# Interface edits in a nanobody designed against a RelE/StbE toxin

The target is a RelE/StbE replicon stabilization toxin, or possibly one domain of it, from a Candidatus Saccharibacteria bacterium. The binding site spans its N-terminal strand and the helices that follow.

Target sequence: MKAKLVFTKKAQKELGRLDAQTRKRIAIKLQYYLEQEKPLEHARPLVHSSLGSFRFRVGHYRIAFDKEGSKYVVVSVIHRKNAYKK

Starting nanobody sequence: QVQLVESGGGLVQAGDSLRLACAASGITSSIQVMGWFRQAPGKEREYIARILIVFQLTYYADSVKGRYTISRDNAKNTAYLQMNSLKPEDTANYYCAASRAIGAKFSEDTIDYWGQGTQVTVSS

In silico complex, binder last:
């Protein structure tokens, strides 16, 4: 099954606050990860986190997501400065 | 449930421009991608363009790159296809399409919602 991205309402709002160049960089990198044979090899698991089960990194941004079959459900997009909790 | 309604098709001459619109209604917050396909008589339906809504990024098929521009008005939940320098080979039924997810490809098997189509005819 081919990997797909779905964004929660929260994640969409967080992306909307970023400048256009940063959004483009994130989109390109996420699509690159999803094209790989094993996309999760590029992610870090998050144990006992309310920010999702996994995390991709794109520059200074952390993209937290849950995997539901072939769907990668992005639950947050935050700058590393703001990623000290949860 | 999402419904897509295209408008703006018609008869034009080669070299003319035309702008298509696709208005989305229903649970439109679920849509992640909007785009366009076309089908010429006797041919298979062909992908032409898409916009990744949350990223505001656009992609185009090689056959229309440089001549077509896709855009979206978020307030109206409407996607537009500006078609310039039209040629007789652009004659087709143009379909709006939408998906609830962003995949690696925008193909018929990834489309959740289709519009009814609007006819564009380009005469020489």
């Amino acid at each position: 099954m081919k990997a797909k991205l779905v964004f929660t309402k929260k994640a969409q709002k967080e992306l909307g606050r970023l400048d256009a160049q940063t959004r483009k960089r994130i989109a390109i990198k996420l699509q690159y990860y999803l094209e790989q044979e094993k996309p999760l090899e590029h992610a870090r698991p998050l144990v006992h986190s309310s920010l999702g089960s996994f995390r991709f990194r794109v520059g200074h941004y952390r993209i937290a997501f849950d995997k539901e079959g072939s769907k990668y459900v992005v639950v947050s997009v935050i700058h590393r400065k703001n990623a000290y909790k949860k | 449930q999402v419904q897509l309604v295209e408008s703006g098709g018609g008869l034009v001459q080669a070299g003319d421009s035309l702008r298509l619109a696709c208005a989305a209604s229903g649970i439109t917050s679920s849509i992640q991608v909007m785009g366009w396909f076309r089908q010429a008589p006797g041919k298979e339906r062909e992908y032409i363009a898409r916009i990744l809504i949350v990223f505001q990024l656009t992609y185009y098929a090689d056959s229309v790159k440089g001549r077509y521009t896709i855009s979206r008005d978020n307030a109206k939940n409407t996607a537009y296809l500006q078609m310039n320098s039209l040629k007789p080979e652009d004659t087709a039924n143009y379909y709006c399409a939408a998906s609830r997810a962003i995949g690696a490809k925008f193909s018929e098997d990834t489309i959740d919602y289709w519009g009814q189509g609007t006819q564009v005819t380009v005469s020489s």

Residues are numbered sequentially along each chain, without an antibody numbering scheme. All structures and binding effects are model predictions, and experiments might show otherwise. Each trial edits the template, meaning the best nanobody design so far.

## The strand edge and the helical face

In trial 1, there is reason to expect that I102R makes binding much weaker. In the template, I102 of CDR3 forms a backbone-to-backbone hydrogen bond with target L5, whereas the variant cannot be placed reliably. Arginine retains the backbone groups, so the likely difficulty is its long, charged side chain beside a strand bearing K4 and several hydrophobic residues.

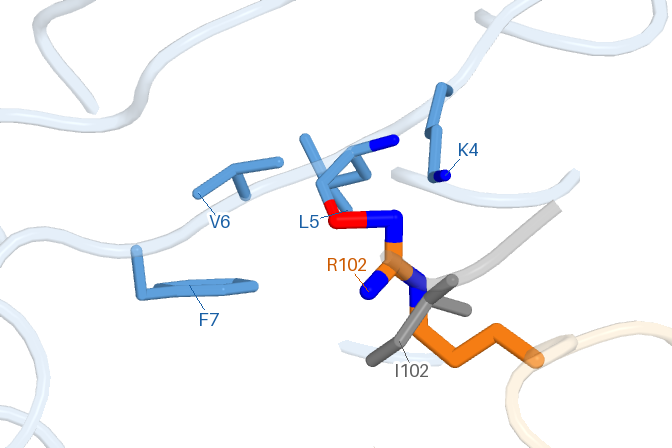
I102R beside target K4, L5, V6 and F7, with the old side chain gray, the new one orange and target residues blue. Throughout, dashed lines are the polar contacts of just the one model drawn; some don't hold up in repeat predictions, and the text doesn't count them.

In trial 2, Q56E is inconsequential for predicted binding. The hydrogen bond from this CDR2 residue to target R23 becomes a salt bridge. The added attraction may be offset by the cost of stripping water from charged groups, and the template keeps glutamine.

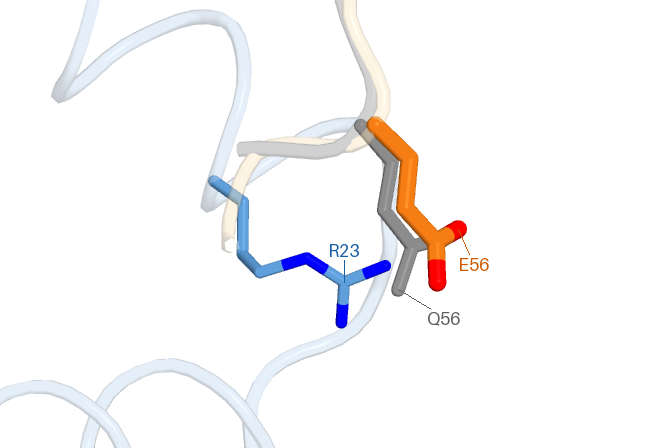
Q56E beside target R23.

In trial 3, L52I, V54Y and Y59N together produce far looser predicted binding than the template. Before these CDR2 edits, V54 rests against target Q12 and L15, Y59 hydrogen-bonds to target Q31, and L52 grazes the same glutamine. Afterward, no dependable pose emerges. Tyrosine may crowd the valine's space and asparagine may fall short of Q31, but the effects cannot be separated.

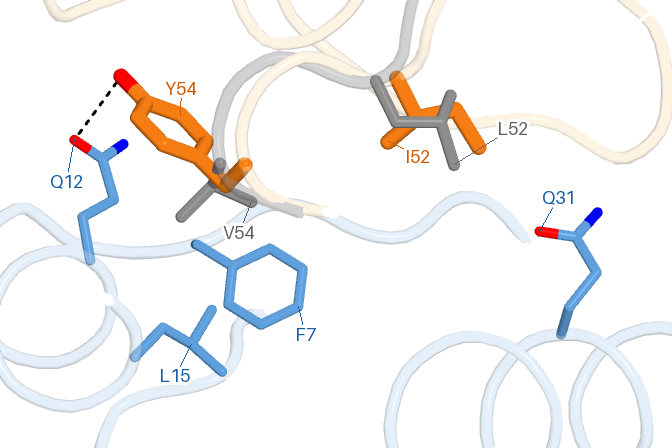
V54Y and L52I with target F7, Q12, L15 and Q31.

In trial 4, by the model's reckoning, the R100K variant binds about as well as the template. Either side chain at this CDR3 position only brushes target V6. With the positive charge conserved, little changes, and the edit is not kept.

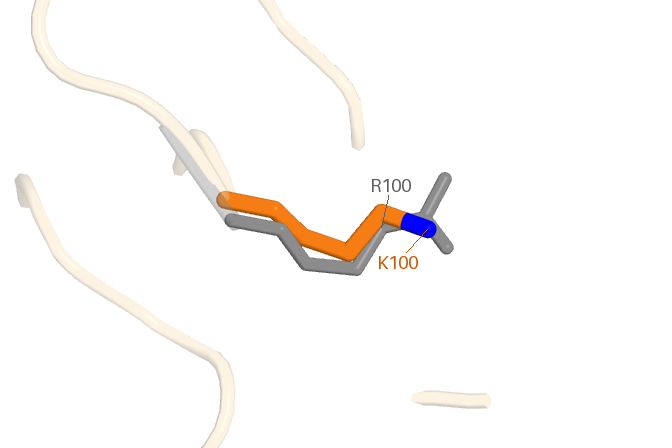
R100K, with no target residue near enough to be drawn.

In trial 5, the combination R50K, F55Q and A101V appears to disfavor binding strongly in the model. In the template, F55 of CDR2 nestles among target F7, L15, I26, A27 and R23. Binder A101 lies against target K4, and binder R50 makes slight contact with target Q31. The variant's position is uncertain. A polar amide in the largely hydrophobic pocket around F55 is a plausible cause, although the other edits may contribute.

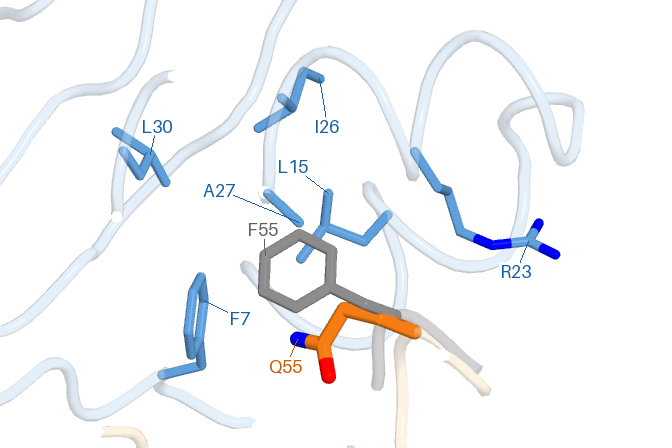
F55Q laid onto the template's pose, with target F7, L15, R23, I26, A27 and L30.

Trial 6 assesses F55L, Q56E and G103T; the binder is predicted to perform like the template. Leucine retains only target F7 and A27 from the ring's contacts, while E56 again forms a salt bridge with target R23. In CDR3, G103 merely skims target A3, K4 and Q31, but threonine settles against K4, and neighboring I102 gains contact with target L5. Gains along the strand may balance losses in the pocket. The template is unchanged.

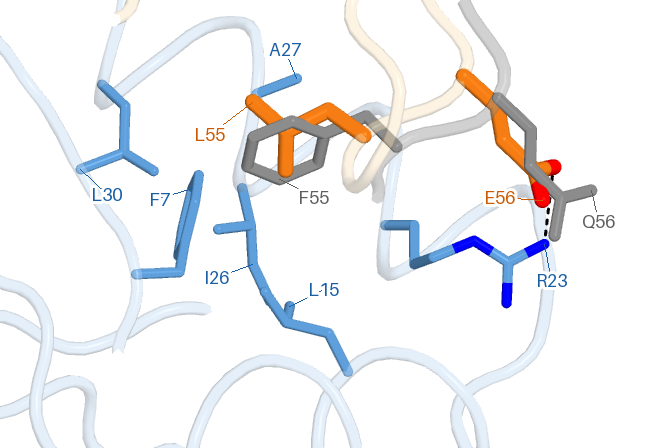
F55L and Q56E with target F7, L15, R23, I26, A27 and L30.

In trial 7, there is reason to expect that F55E, Q56Y and G103Q make binding much weaker. The edits remove the ring from the pocket, replace the amide bonded to target R23 and add bulk near target K4. No convincing complex results. Burying a carboxylate among hydrophobic residues is probably costly, though this trial does not isolate that effect.

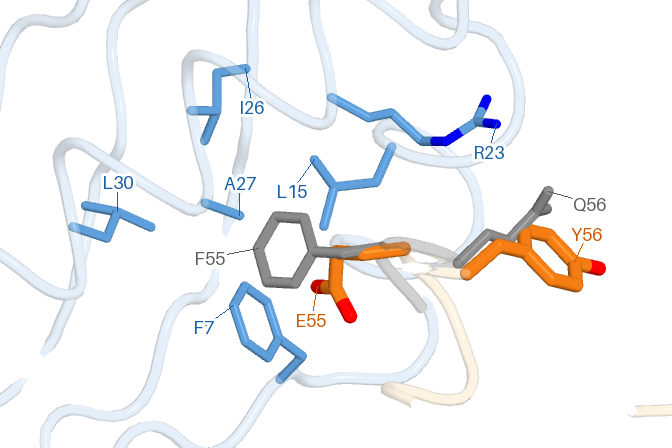
F55E and Q56Y laid onto the template's pose, with target F7, L15, R23, I26, A27 and L30.

## The CDR3 margin and the CDR2 pocket

In trial 8, R100L is highly beneficial for predicted binding and enters the template. Leucine, like arginine, makes only marginal contact with target V6, while binder F55 gains a backbone hydrogen bond to target R23. These contacts hardly account for so large a change. Since lysine made no difference here, removing positive charge near a lysine-rich target segment may be what helps, or leucine may alter how CDR3 sits.

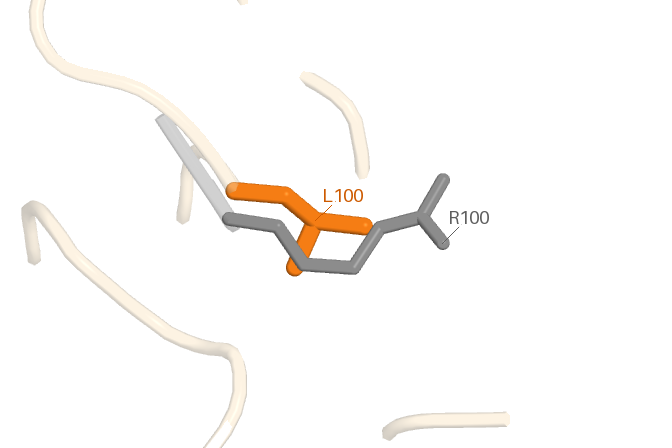
R100L, with no target residue close enough to appear.

In trial 9, F55L produces far looser predicted binding than the template. Phenylalanine contacts target F7, L15, R23, I26 and A27, whereas leucine leaves the pose unresolved. The smaller side chain may underfill the pocket. Its tolerance in trial 6, on the earlier template and with two other edits, suggests that context matters.

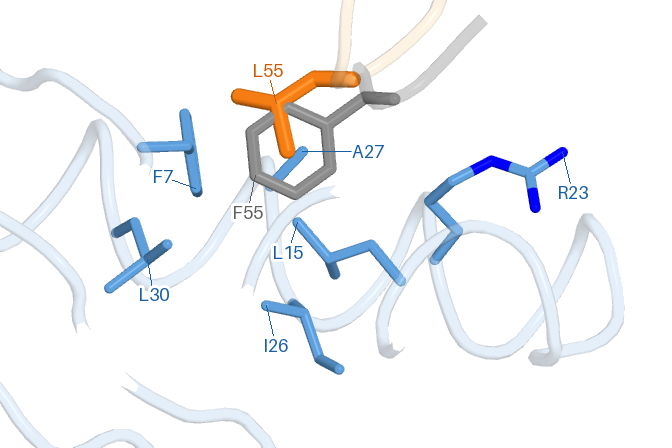
F55L among target F7, L15, R23, I26, A27 and L30.

In trial 10, by the model's reckoning, the F55M variant is a much weaker binder than the template. Methionine is hydrophobic but flexible, and it lacks the ring's broad face against target F7 and the helices. Again the nanobody finds no reliable placement, which suggests that hydrophobicity alone is insufficient here.

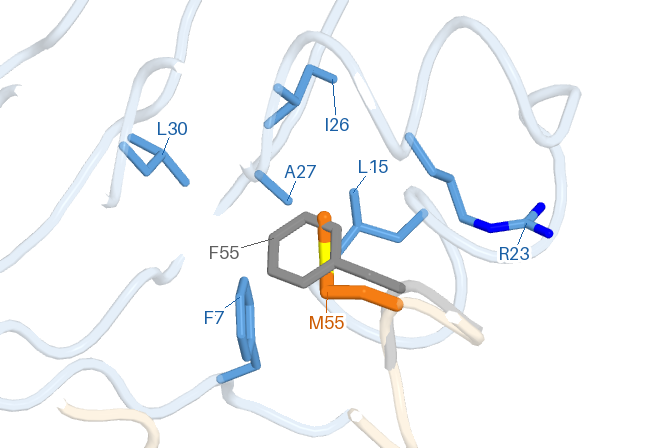
F55M among target F7, L15, R23, I26, A27 and L30.

In trial 11, the combination F55V, G103S and T110G appears to disfavor binding in the model. Valine reaches only target R23 and A27, and the backbone hydrogen bond at position 55 disappears. Binder S103 just grazes target A3 and K4, and position 110 of CDR3 has no lasting contact before or after.

Elsewhere, binder V54 loses contact with target F7, and binder L57 gains target I28. Q32 of CDR1 meets target V6 and hydrogen-bonds to the backbone of F7. These gains apparently do not make up for a less completely filled pocket.

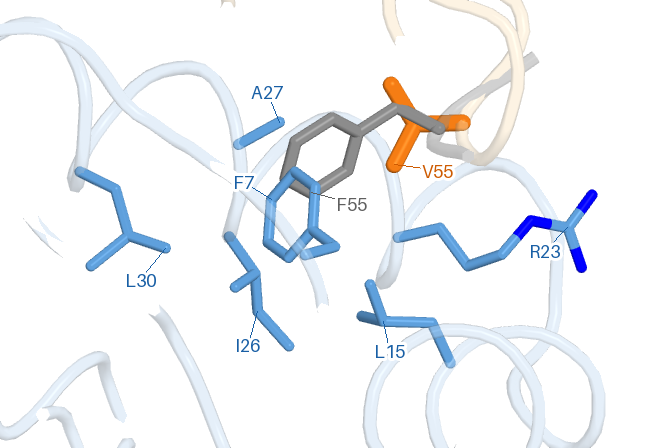
F55V among target F7, L15, R23, I26, A27 and L30.

Trial 12 assesses F55L, L57V and G103T; the binder is predicted to outperform the template, and all three edits are carried forward. L55 contacts target F7, L15 and A27 and preserves the backbone hydrogen bond to R23. V57 of CDR2 keeps leucine's contact with target K24 and adds A27.

In CDR3, T103 lies against target K4, I102 gains target L5 and F7, and the backbone of A104 hydrogen-bonds to target Q31, while binder Y59 loses its bond to that residue. Both variants that tolerate L55 also carry T103, suggesting that a better-seated CDR3 compensates for the smaller side chain. No trial tests G103T or L57V alone, however.

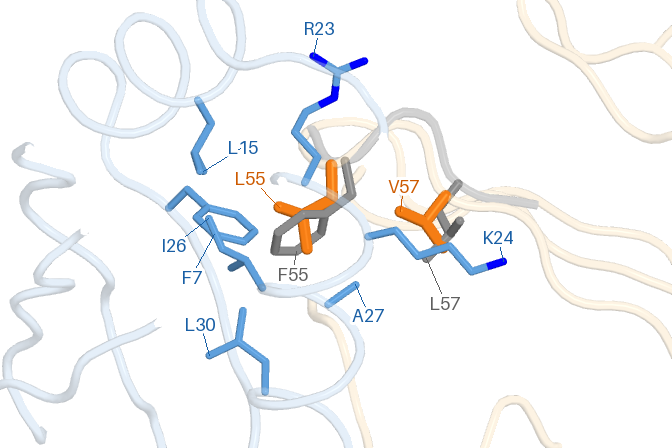
F55L and L57V with target F7, L15, R23, K24, I26, A27 and L30.

In trial 13, there is reason to expect that L55P makes binding much weaker. Leucine supplies both pocket contacts and a backbone hydrogen bond to target R23, and with proline the model cannot settle on a pose. Proline's short reach and constrained backbone could disrupt both interactions.

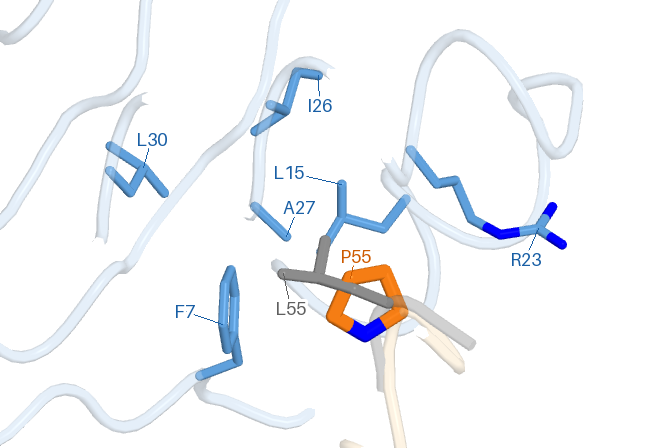
L55P among target F7, L15, R23, I26, A27 and L30.

## The rim of the interface

In trial 14, D109E is inconsequential for predicted binding and is not kept. Neither acidic side chain at this CDR3 position contacts the target consistently, so an extra methylene with the same charge has little to act on.

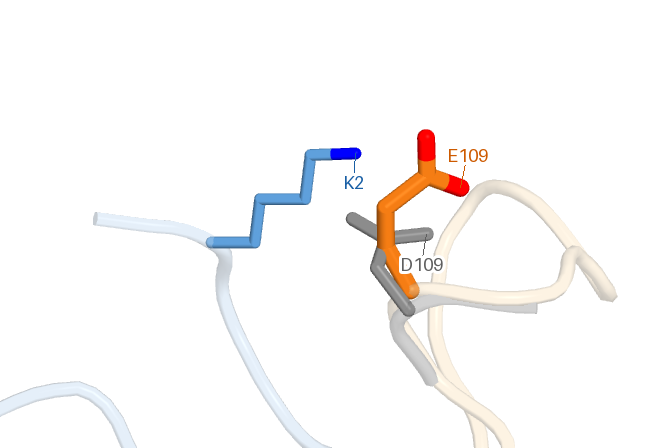
D109E with target K2.

In trial 15, V57Q produces predicted binding about equivalent to the template's. Glutamine lies against target K24 and A27 as valine does, although binder L55 loses its backbone hydrogen bond to target R23. The position seems exposed enough to accept a polar group, and that bond appears dispensable here. The template retains valine.

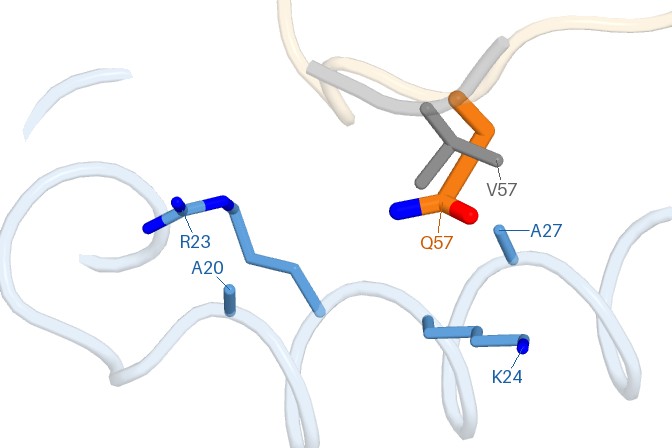
V57Q with target A20, R23, K24 and A27.

In trial 16, by the model's reckoning, the variant with T103I, A104S and T110S is a weaker binder than the template. I103 maintains threonine's contact with target K4. S104 keeps the backbone hydrogen bond to target Q31 and contact with L34, but loses alanine's contact with E35. Position 110 still has no steady partner. The lost packing may matter, as may the loss of the threonine hydroxyl at 103, but no edit is isolated.

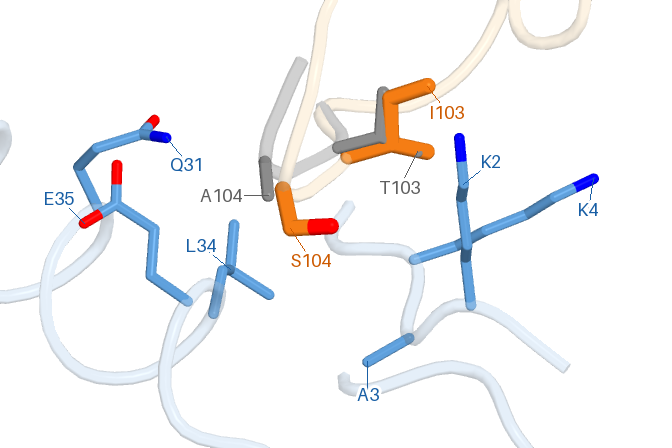
A104S and T103I with target K2, A3, K4, Q31, L34 and E35.

## What the target favors

The best design overall comes from trial 12 and carries F55L, L57V, R100L and G103T. It has a confidently modelled interface and is predicted to bind far better than the starting nanobody.

Final nanobody sequence: QVQLVESGGGLVQAGDSLRLACAASGITSSIQVMGWFRQAPGKEREYIARILIVLQVTYYADSVKGRYTISRDNAKNTAYLQMNSLKPEDTANYYCAASLAITAKFSEDTIDYWGQGTQVTVSS

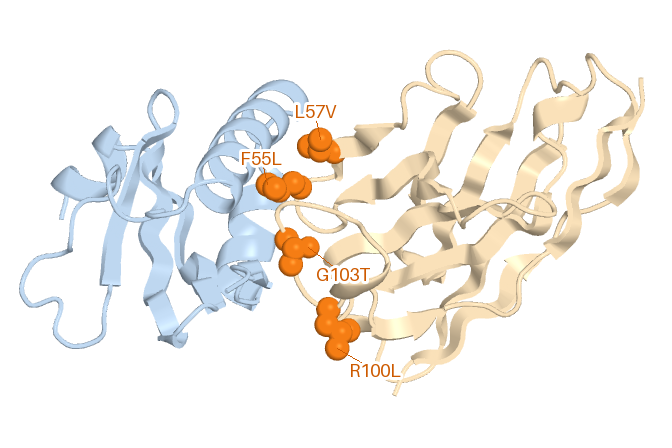
The final complex, with the target pale blue, the binder pale orange and side chains that differ from the start as orange spheres.

The predictions favor a binder that holds the target's helical pocket and its strand edge together. In CDR2, V54 and position 55 cover target F7 and L15. Position 55 suits phenylalanine, or leucine in designs that also carry T103. Beside them, glutamine or glutamate at 56 engages target R23, and valine or glutamine at 57 covers target K24 and A27.

In CDR3, the favored arrangement has hydrophobic I102 paired through its backbone with target L5, with compact A101 and T103 against target K4. Small, nonpolar A104 sits by target Q31, L34 and E35. Leucine is strongly preferred to a positive residue at 100, despite little direct contact.

The predictions argue against arginine at 102, proline at 55, and replacing F55 alone with leucine or methionine. Polar or acidic residues at 55, valine there, and tyrosine at 54 also look unfavorable, though they appear only alongside other edits.